The target was a WG repeat-containing protein from Verrucomicrobiota.

Target sequence: MKLPIVLGLAAALTLGSAQDTQKPGQPPTPDPRKGKYGYRDKGGEFVIAPQFDYAGEFSEGLAVVGLGKFPATRWGYINLQGQVVIPAQFDGAHDFSEGMAAVGVGGKLGYIDRAGKLAVPPQFDEAQKFIGGRARVRIIKSGYGYINRAGEFVVPLQP

Starting minibinder sequence: DKEYEIYLWIRELVKEVAKEDEGLSEEEIYDFSDYIVENYPSQGGPIIRRAFQSNDPEDIEEAKALIKYLLKKWRKRQ

The two are predicted to dock like this:
């Protein structure tokens, strides 16, 4: 079996990353090479300098970032320019989905909006991302249910 | 492909935790590994992913500490 020839796999043009700090660019990816995560443009240059102990991919224009080592890790969110939008304060954090993100506060999960405001107070032991306007949630001993974006149950908790 | 590799790596790490002093049956190892994969984004998945990517002993020990913590939570649901 012959392997296909991969055309155009050469690195993209390496352009000045400083000029991209104020423009939409390629989404950066985390890189743990130097013990801290930063975000690189398509050409491999850091557009958000390495500074986070943990970093996720951007989802809906925000990325989860972690500061400190477990169990002291606190989670927050940055924008595409690397600016802190939601300071590191949560003990757990999901990516944003449908304008909402599950976050941990005092060992319970709730949901924040894109401004970091609690839209659903912390109360769940498990909380999934929103899909189709609903999120699956759990309270131990009460079971699983589904909530809408206002935090109202559309499927009650069932054992 | 890479998600499957991470899943297998998580399962092997769970087996290591089980050998150390957690007392998981083989069925529980599979069920708990599935629980980790389904829920790890909200419960420290980037910590596990860092350990997978680096293969650094300190990162692995941190991931094990997180897995032990998650195991205590998982057992409470059982």
């Amino acid at each position: 079996m012959k392997l296909p020839i991969v055309l155009g796999l050469a690195a993209a043009l390496t352009l000045g990353s400083a000029q991209d700090t104020q423009k939409p660019g390629q989404p950066p990816t985390p890189d743990p090479r130097k013990g801290k995560y930063g975000y690189r443009d398509k050409g491999g240059e850091f557009v958000i300098a390495p500074q986070f102990d943990y970093a996720g991919e951007f989802s809906e224009g925000l990325a989860v970032v972690g500061l400190g080592k477990f169990p002291a890790t606190r989670w927050g969110y940055i924008n595409l320019q690397g600016q802190v939008v939601i300071p590191a304060q949560f003990d757990g954090a999901h990516d944003f989905s449908e304008g909402m993100a599950a976050v941990g506060v005092g060992g319970k999960l709730g949901y924040i909006d894109r401004a970091g405001k609690l839209a659903v107070p912390p109360q769940f032991d498990e909380a999934q991302k929103f899909i189709g306007g609903r999120a699956r949630v759990r309270i131990i001993k009460s079971g699983y249910g589904y909530i809408n974006r206002a935090g109202e149950f559309v499927v009650p908790l069932q054992p | 492909d890479k998600e499957y590799e991470i899943y297998l790596w998580i399962r092997e790490l769970v087996k290591e935790v089980a050998k150390e002093d957690e007392g998981l049956s083989e069925e529980e190892i599979y069920d708990f590994s599935d629980y980790i994969v389904e829920n790890y984004p909200s419960q420290g998945g980037p910590i596990i992913r860092r350990a997978f990517q680096s293969n650094d002993p300190e990162d692995i020990e941190e991931a094990k500490a997180l897995i032990k913590y998650l195991l205590k939570k998982w057992r409470k649901r059982q």

All structures and outcomes here were predicted by computation, and none was measured.

## Trial 1: positions 10, 43 and 46

Three binder replacements came together: isoleucine 10 to threonine in helix 1, glutamine 43 to glycine in the loop before helix 3, and proline 46 to leucine in helix 3. Only Pro46 had a steady contact, with target Trp75.

Introduced into the binder, the trio gave a greatly improved predicted affinity and became the working design. Leu46 nestled against target Ala55, Gly56, Val64 and Trp75, Gly43 formed a backbone hydrogen bond with target Ala93, and Thr10 made no lasting contact. Leucine probably filled a hydrophobic patch while flexible glycine let the backbones meet, though their contributions could not be separated.

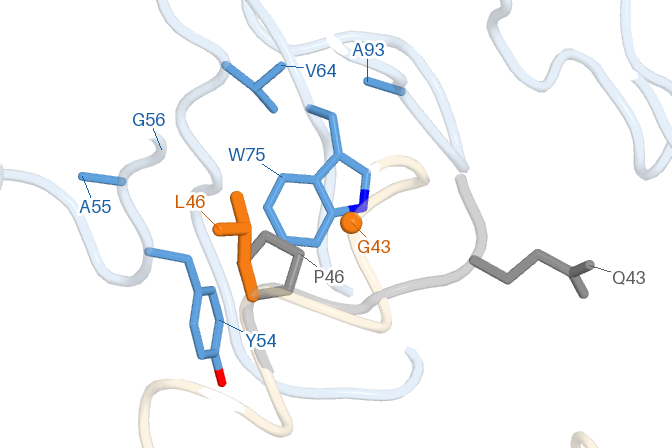
Proline 46 to leucine and glutamine 43 to glycine near target Val64, Trp75 and Ala93, with old side chains gray, new ones orange and target residues blue. Here and below, any dashes link polar atoms that lie close in one sampled model; some don't hold up in repeat predictions, and the text doesn't count them.

## Trial 2: positions 42, 66 and 77

This trial changed serine 42 to valine in the loop, with leucine 66 to aspartate and arginine 77 to glutamate in helix 4. Ser42 had touched target His94, and Leu66 target Phe70. Arg77 had contacted target Asp125, Arg138 and Ile140 and formed a salt bridge with Glu126.

The model indicated severely impaired binding. Val42 and Asp66 kept the same partners, while Glu77 paired with target Arg138 but sat near the like-charged Glu126. That repulsion, or placing a charge against Phe70's nonpolar ring, may have been costly.

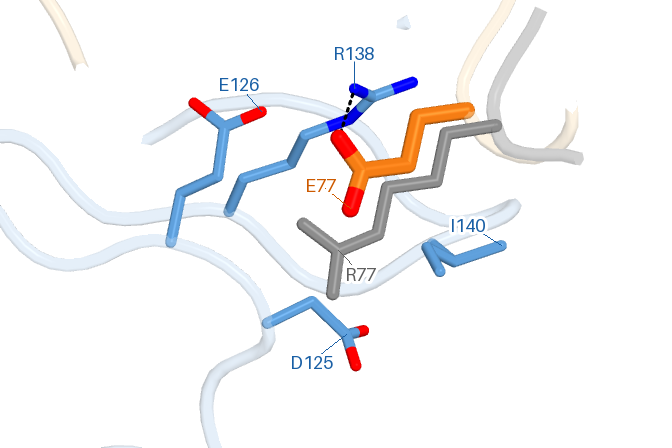
Arginine 77 to glutamate near target Asp125, Glu126, Arg138 and Ile140.

## Trial 3: position 41

The single replacement was proline 41 to leucine, at a loop residue resting against target His94.

Compared with the working design, the computed outcome was essentially flat, and Pro41 stayed. Leu41 had no steady partner, suggesting that the His94 contact at this position contributed little.

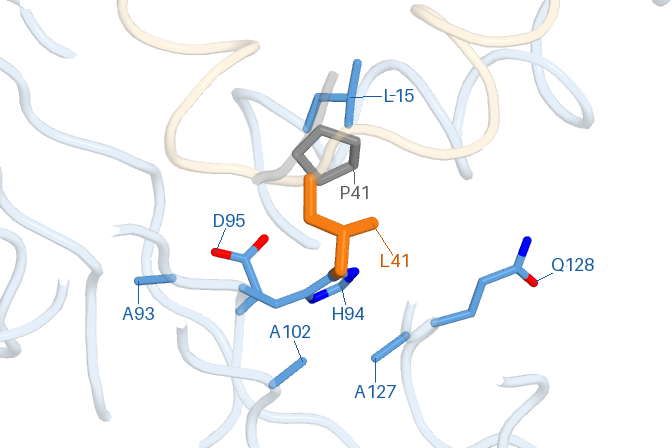
Proline 41 to leucine near target Ala93, His94 and Asp95.

## Trial 4: positions 42, 47 and 65

Serine 42 to methionine accompanied isoleucine 47 to alanine in helix 3 and alanine 65 to valine in helix 4. The old residues had touched, respectively, target His94, the Tyr54 and Trp75 pair, and Phe70.

The resulting predicted affinity was badly compromised. Met42 additionally reached target Leu109, but Ala47 lost Trp75, Val65 lost Phe70, and binder Asp59 lost its salt bridge to target Lys69. Thinner packing against the aromatic rings was a plausible cause.

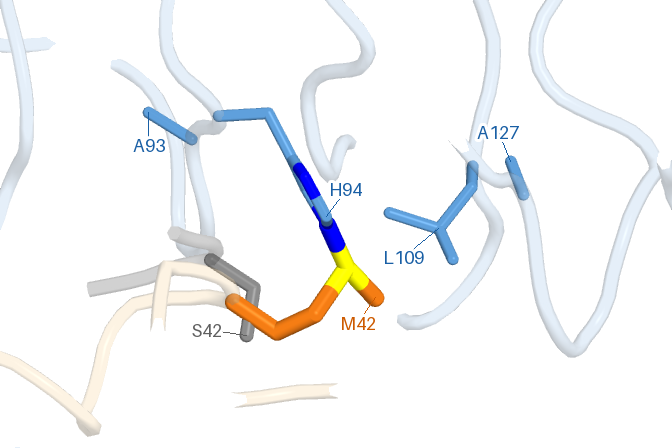
Serine 42 to methionine near target His94 and Leu109.

## Trial 5: positions 35, 46 and 62

The replacements were tyrosine 35 to serine in helix 2, leucine 46 to methionine, and glutamate 62 to aspartate in helix 4. Tyr35 had grazed target Glu126, and Leu46 had occupied the Val64 and Trp75 patch. Glu62 had hydrogen-bonded to target Tyr54 and the Phe70 backbone, and paired with Lys69.

Modelled binding was impaired. Ser35 lost contact, while Met46 kept leucine's partners and added Tyr54. Asp62 retained the salt bridge but neither hydrogen bond, which suggested that charge pairing was no substitute for those bonds, although any of the three changes could have contributed.

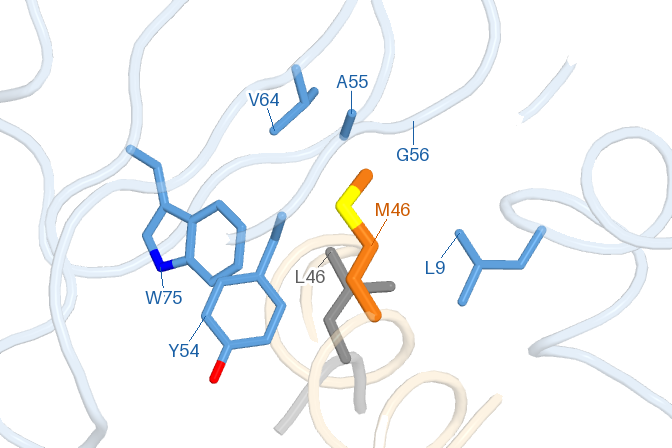
Leucine 46 to methionine near target Tyr54, Ala55, Gly56, Val64 and Trp75.

## Trial 6: position 59

Aspartate 59 to glutamate lengthened a helix 4 side chain that had formed a salt bridge with target Lys69.

Against the working design, computed binding was about level, and Asp59 was retained. Glu59 made no steady contact, and binder Glu62 also lost its bridge to Lys69. These charge pairs apparently mattered little, as is common where water competes for them.

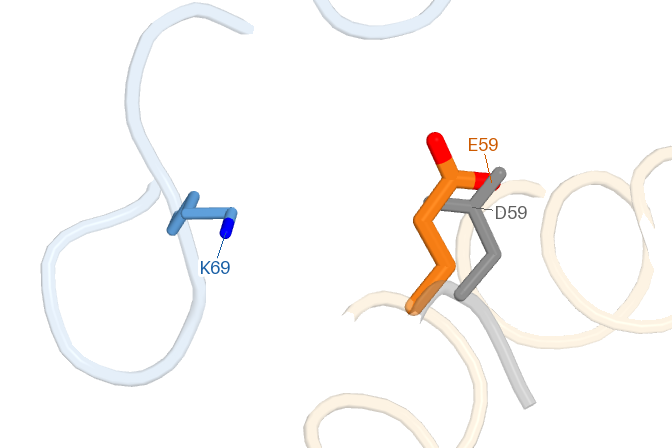
Aspartate 59 to glutamate near target Lys69.

## Trial 7: positions 43 and 47

Glycine 43 to arginine was paired with isoleucine 47 to leucine. Gly43 had bonded to the target's Ala93 backbone, and Ile47 had lain against target Tyr54 and Trp75.

Together they sharply lowered the predicted affinity. Arg43 gave up Ala93 for target Gly92 and the Asp91 backbone. Leu47 added target Phe70, but both salt bridges to Lys69 disappeared. Either a bulky residue in the loop or altered branching at 47 could have unsettled the fit.

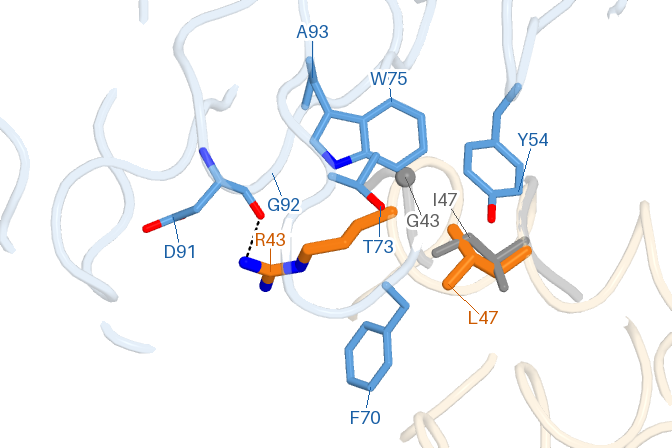
Isoleucine 47 to leucine and glycine 43 to arginine near target Tyr54, Phe70, Trp75, Asp91 and Ala93.

## Trial 8: positions 42 and 50

Next came serine 42 to leucine and, in helix 3, arginine 50 to tyrosine. Ser42 had touched target His94. Arg50 had hydrogen-bonded to the backbones of target Gly35 and Asp53 while lying against Tyr37 and Tyr54.

The model reported weaker binding. Leu42 moved to target Gly92 and Leu109. Tyr50 kept both tyrosine contacts but exchanged arginine's backbone bonds for one to target Ala55. Arginine's several hydrogen-bond donors probably suited this site better, though the loop change confounded the comparison.

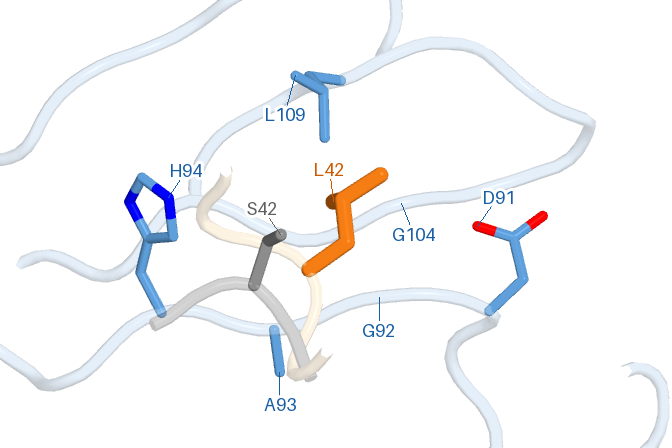
Serine 42 to leucine near target Gly92, His94 and Leu109.

## Trial 9: position 47

Isoleucine 47 to arginine put a charged side chain where a hydrophobic one had met target Tyr54 and Trp75.

Relative to the working design, the computed outcome was strongly negative. Arg47 kept Tyr54, reached target Phe70 and hydrogen-bonded to Thr73, but lost Trp75. A new hydrogen bond seemingly could not pay for bringing charge into this aromatic cluster and abandoning the tryptophan.

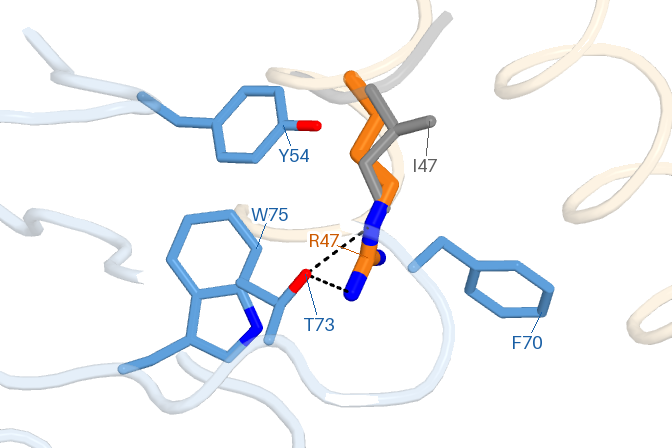
Isoleucine 47 to arginine near target Tyr54, Phe70, Thr73 and Trp75.

## Trial 10: positions 41 and 59

Proline 41 to lysine came with aspartate 59 to isoleucine. Their former partners were target His94 and Lys69, respectively.

With both in the binder, predicted affinity fell. Neither new residue made steady contact, and binder Glu62 lost its bridge to Lys69. Similar losses had been tolerated separately in trials 3 and 6, so the contacts did not readily explain this result.

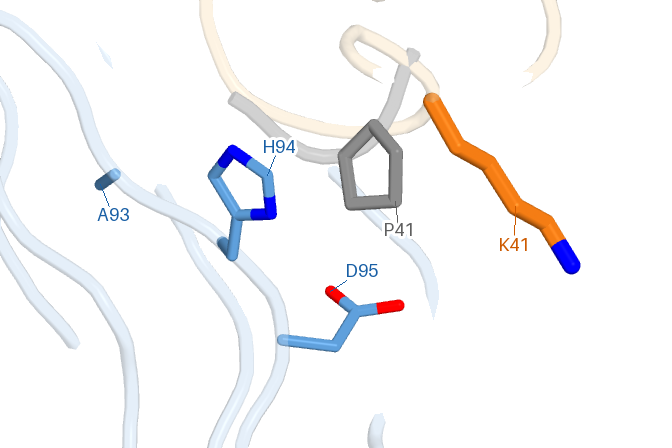
Proline 41 to lysine near target Ala93, His94 and Asp95.

## Trial 11: position 46

Leucine 46 to phenylalanine enlarged the side chain seated against target Ala55, Gly56, Val64 and Trp75.

The model showed reduced binding. Phe46 kept all four partners and added target Tyr54, but binder Gly43 lost its backbone bond to Ala93. The rigid ring may have been too large for the patch, displacing the neighboring loop.

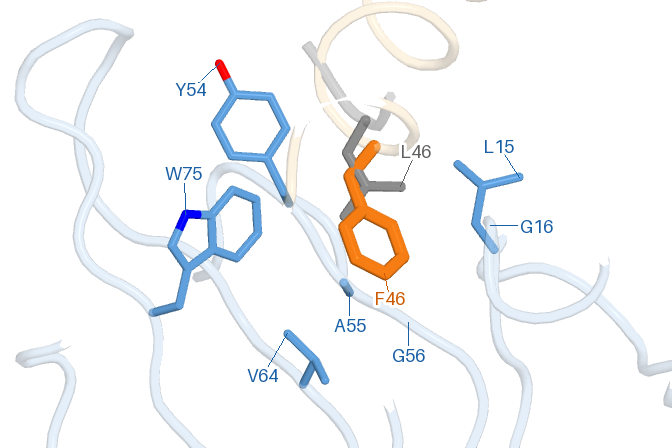
Leucine 46 to phenylalanine near target Tyr54, Ala55, Gly56, Val64 and Trp75.

## Trial 12: positions 42, 46 and 77

This trial combined serine 42 to threonine, leucine 46 to alanine and arginine 77 to aspartate. Ser42 had met target His94, Leu46 the hydrophobic patch, and Arg77 the region around target Glu126 and Arg138.

Computed binding fell far below that of the working design. Thr42 added target Val64 and Asp95, but Ala46 only brushed Tyr54 and Trp75, and Asp77 held only Arg138. Emptying the patch and losing the Glu126 salt bridge were both likely costs.

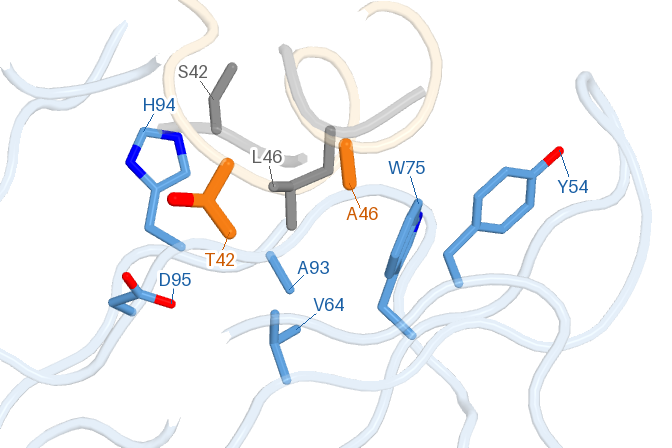
Serine 42 to threonine and leucine 46 to alanine near target Tyr54, Val64, Trp75 and His94, with the old binder laid onto the new pose.

## Trial 13: position 66

Leucine 66 to proline altered a residue within helix 4 that had leaned on target Phe70.

The replacement left predicted affinity much weaker. Pro66 still touched Phe70, but binder Glu62 lost its hold on that residue, and Asp59 lost Lys69. Proline lacks the backbone hydrogen that a helix needs, so it probably distorted the segment presenting these side chains.

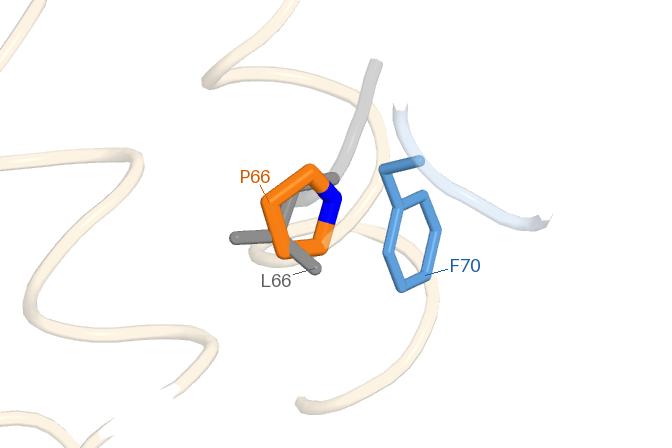
Leucine 66 to proline near target Phe70.

## Trial 14: position 47

Isoleucine 47 to methionine offered target Tyr54 and Trp75 a longer, unbranched hydrophobic partner.

The model returned poorer binding, even though Met47 kept both contacts and added target Phe70 and Thr73. Since every alternative tried here had appeared in a lower-ranked design, isoleucine's compact, branched shape probably mattered more than reaching additional residues.

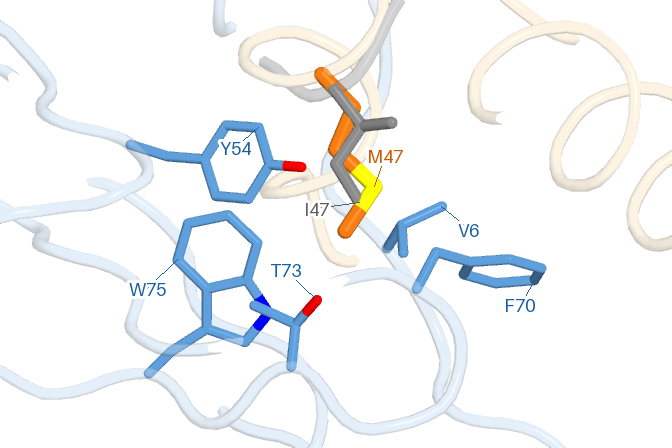
Isoleucine 47 to methionine near target Tyr54, Phe70, Thr73 and Trp75.

## Trial 15: position 62

Glutamate 62 to asparagine removed the charge from a residue that had paired with target Lys69 and hydrogen-bonded to Tyr54 and the Phe70 backbone.

The computed outcome was positive for binding, and this became the working design. Asn62 kept both hydrogen bonds, which the similarly sized aspartate had lost in trial 5. Binder Glu58 took over Lys69 from Glu62 and Asp59. A neutral amide could plausibly make these bonds without the cost of stripping water from a charge.

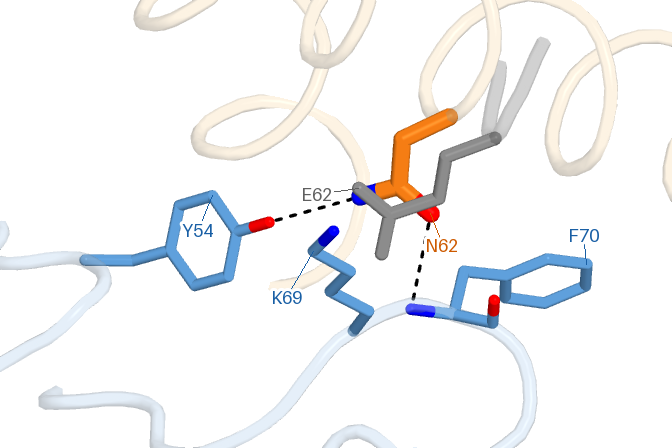
Glutamate 62 to asparagine near target Tyr54, Lys69 and Phe70.

## Trial 16: positions 6 and 35

Isoleucine 6 to phenylalanine in helix 1 accompanied tyrosine 35 to tryptophan. Ile6 had no steady target partner, and Tyr35 had only skimmed target Glu126.

The pair raised predicted affinity and was carried forward. Trp35 lay against Glu126 and hydrogen-bonded to it, presumably through its ring nitrogen, while binder Asn39 lost contact with Glu126. Phe6 made no steady target contact. Tryptophan was thus the likelier contributor, though an indirect effect of Phe6 remained possible.

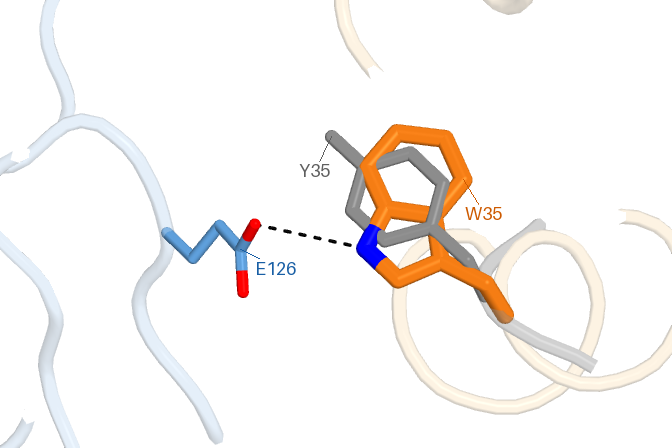
Tyrosine 35 to tryptophan near target Glu126.

## The resulting design

The best design carried Phe6, Thr10, Trp35, Gly43, Leu46 and Asn62. It was predicted to bind far better than the starting design, with a confidently modelled interface.

Final sequence: DKEYEFYLWTRELVKEVAKEDEGLSEEEIYDFSDWIVENYPSGGGLIIRRAFQSNDPEDIENAKALIKYLLKKWRKRQ

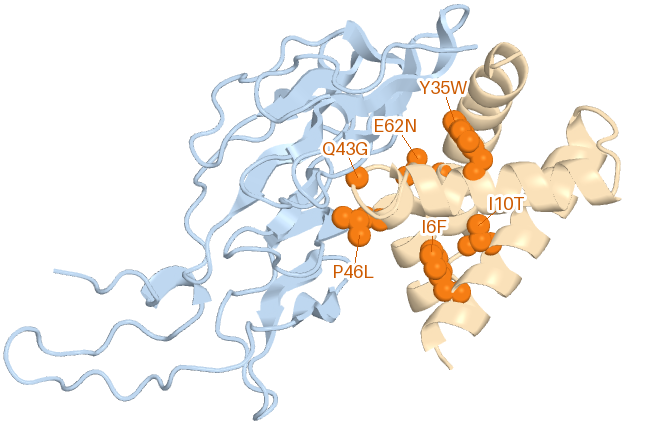
The final complex, with the target pale blue, the binder pale orange and side chains differing from the start shown as orange spheres.

The predictions favored a closely fitted hydrophobic center: binder Leu46 against target Ala55, Gly56, Val64 and Trp75, and Ile47 against Tyr54, Phe70 and Trp75. In an unbroken helix 4, binder Ala65, Leu66 and Tyr69 covered target Phe70, with neutral Asn62 supplying hydrogen bonds to Tyr54 and the Phe70 backbone.

Around that center, with less certainty because the replacements came in groups, they favored small binder loop residues, Ser42 and Gly43, beside target Ala93 and His94. They also favored binder Arg50 for bonding to the target backbone, and Trp35 and Arg77 for engaging target Glu126. Salt bridges to target Lys69 seemed dispensable.

The predictions argued against an aromatic ring at binder position 46, charge or a longer chain at 47, and proline at 66, and more tentatively against alanine at 46 or 47 and acidic residues at 77. Side chains that fitted their site fared better than those that merely touched more of the target.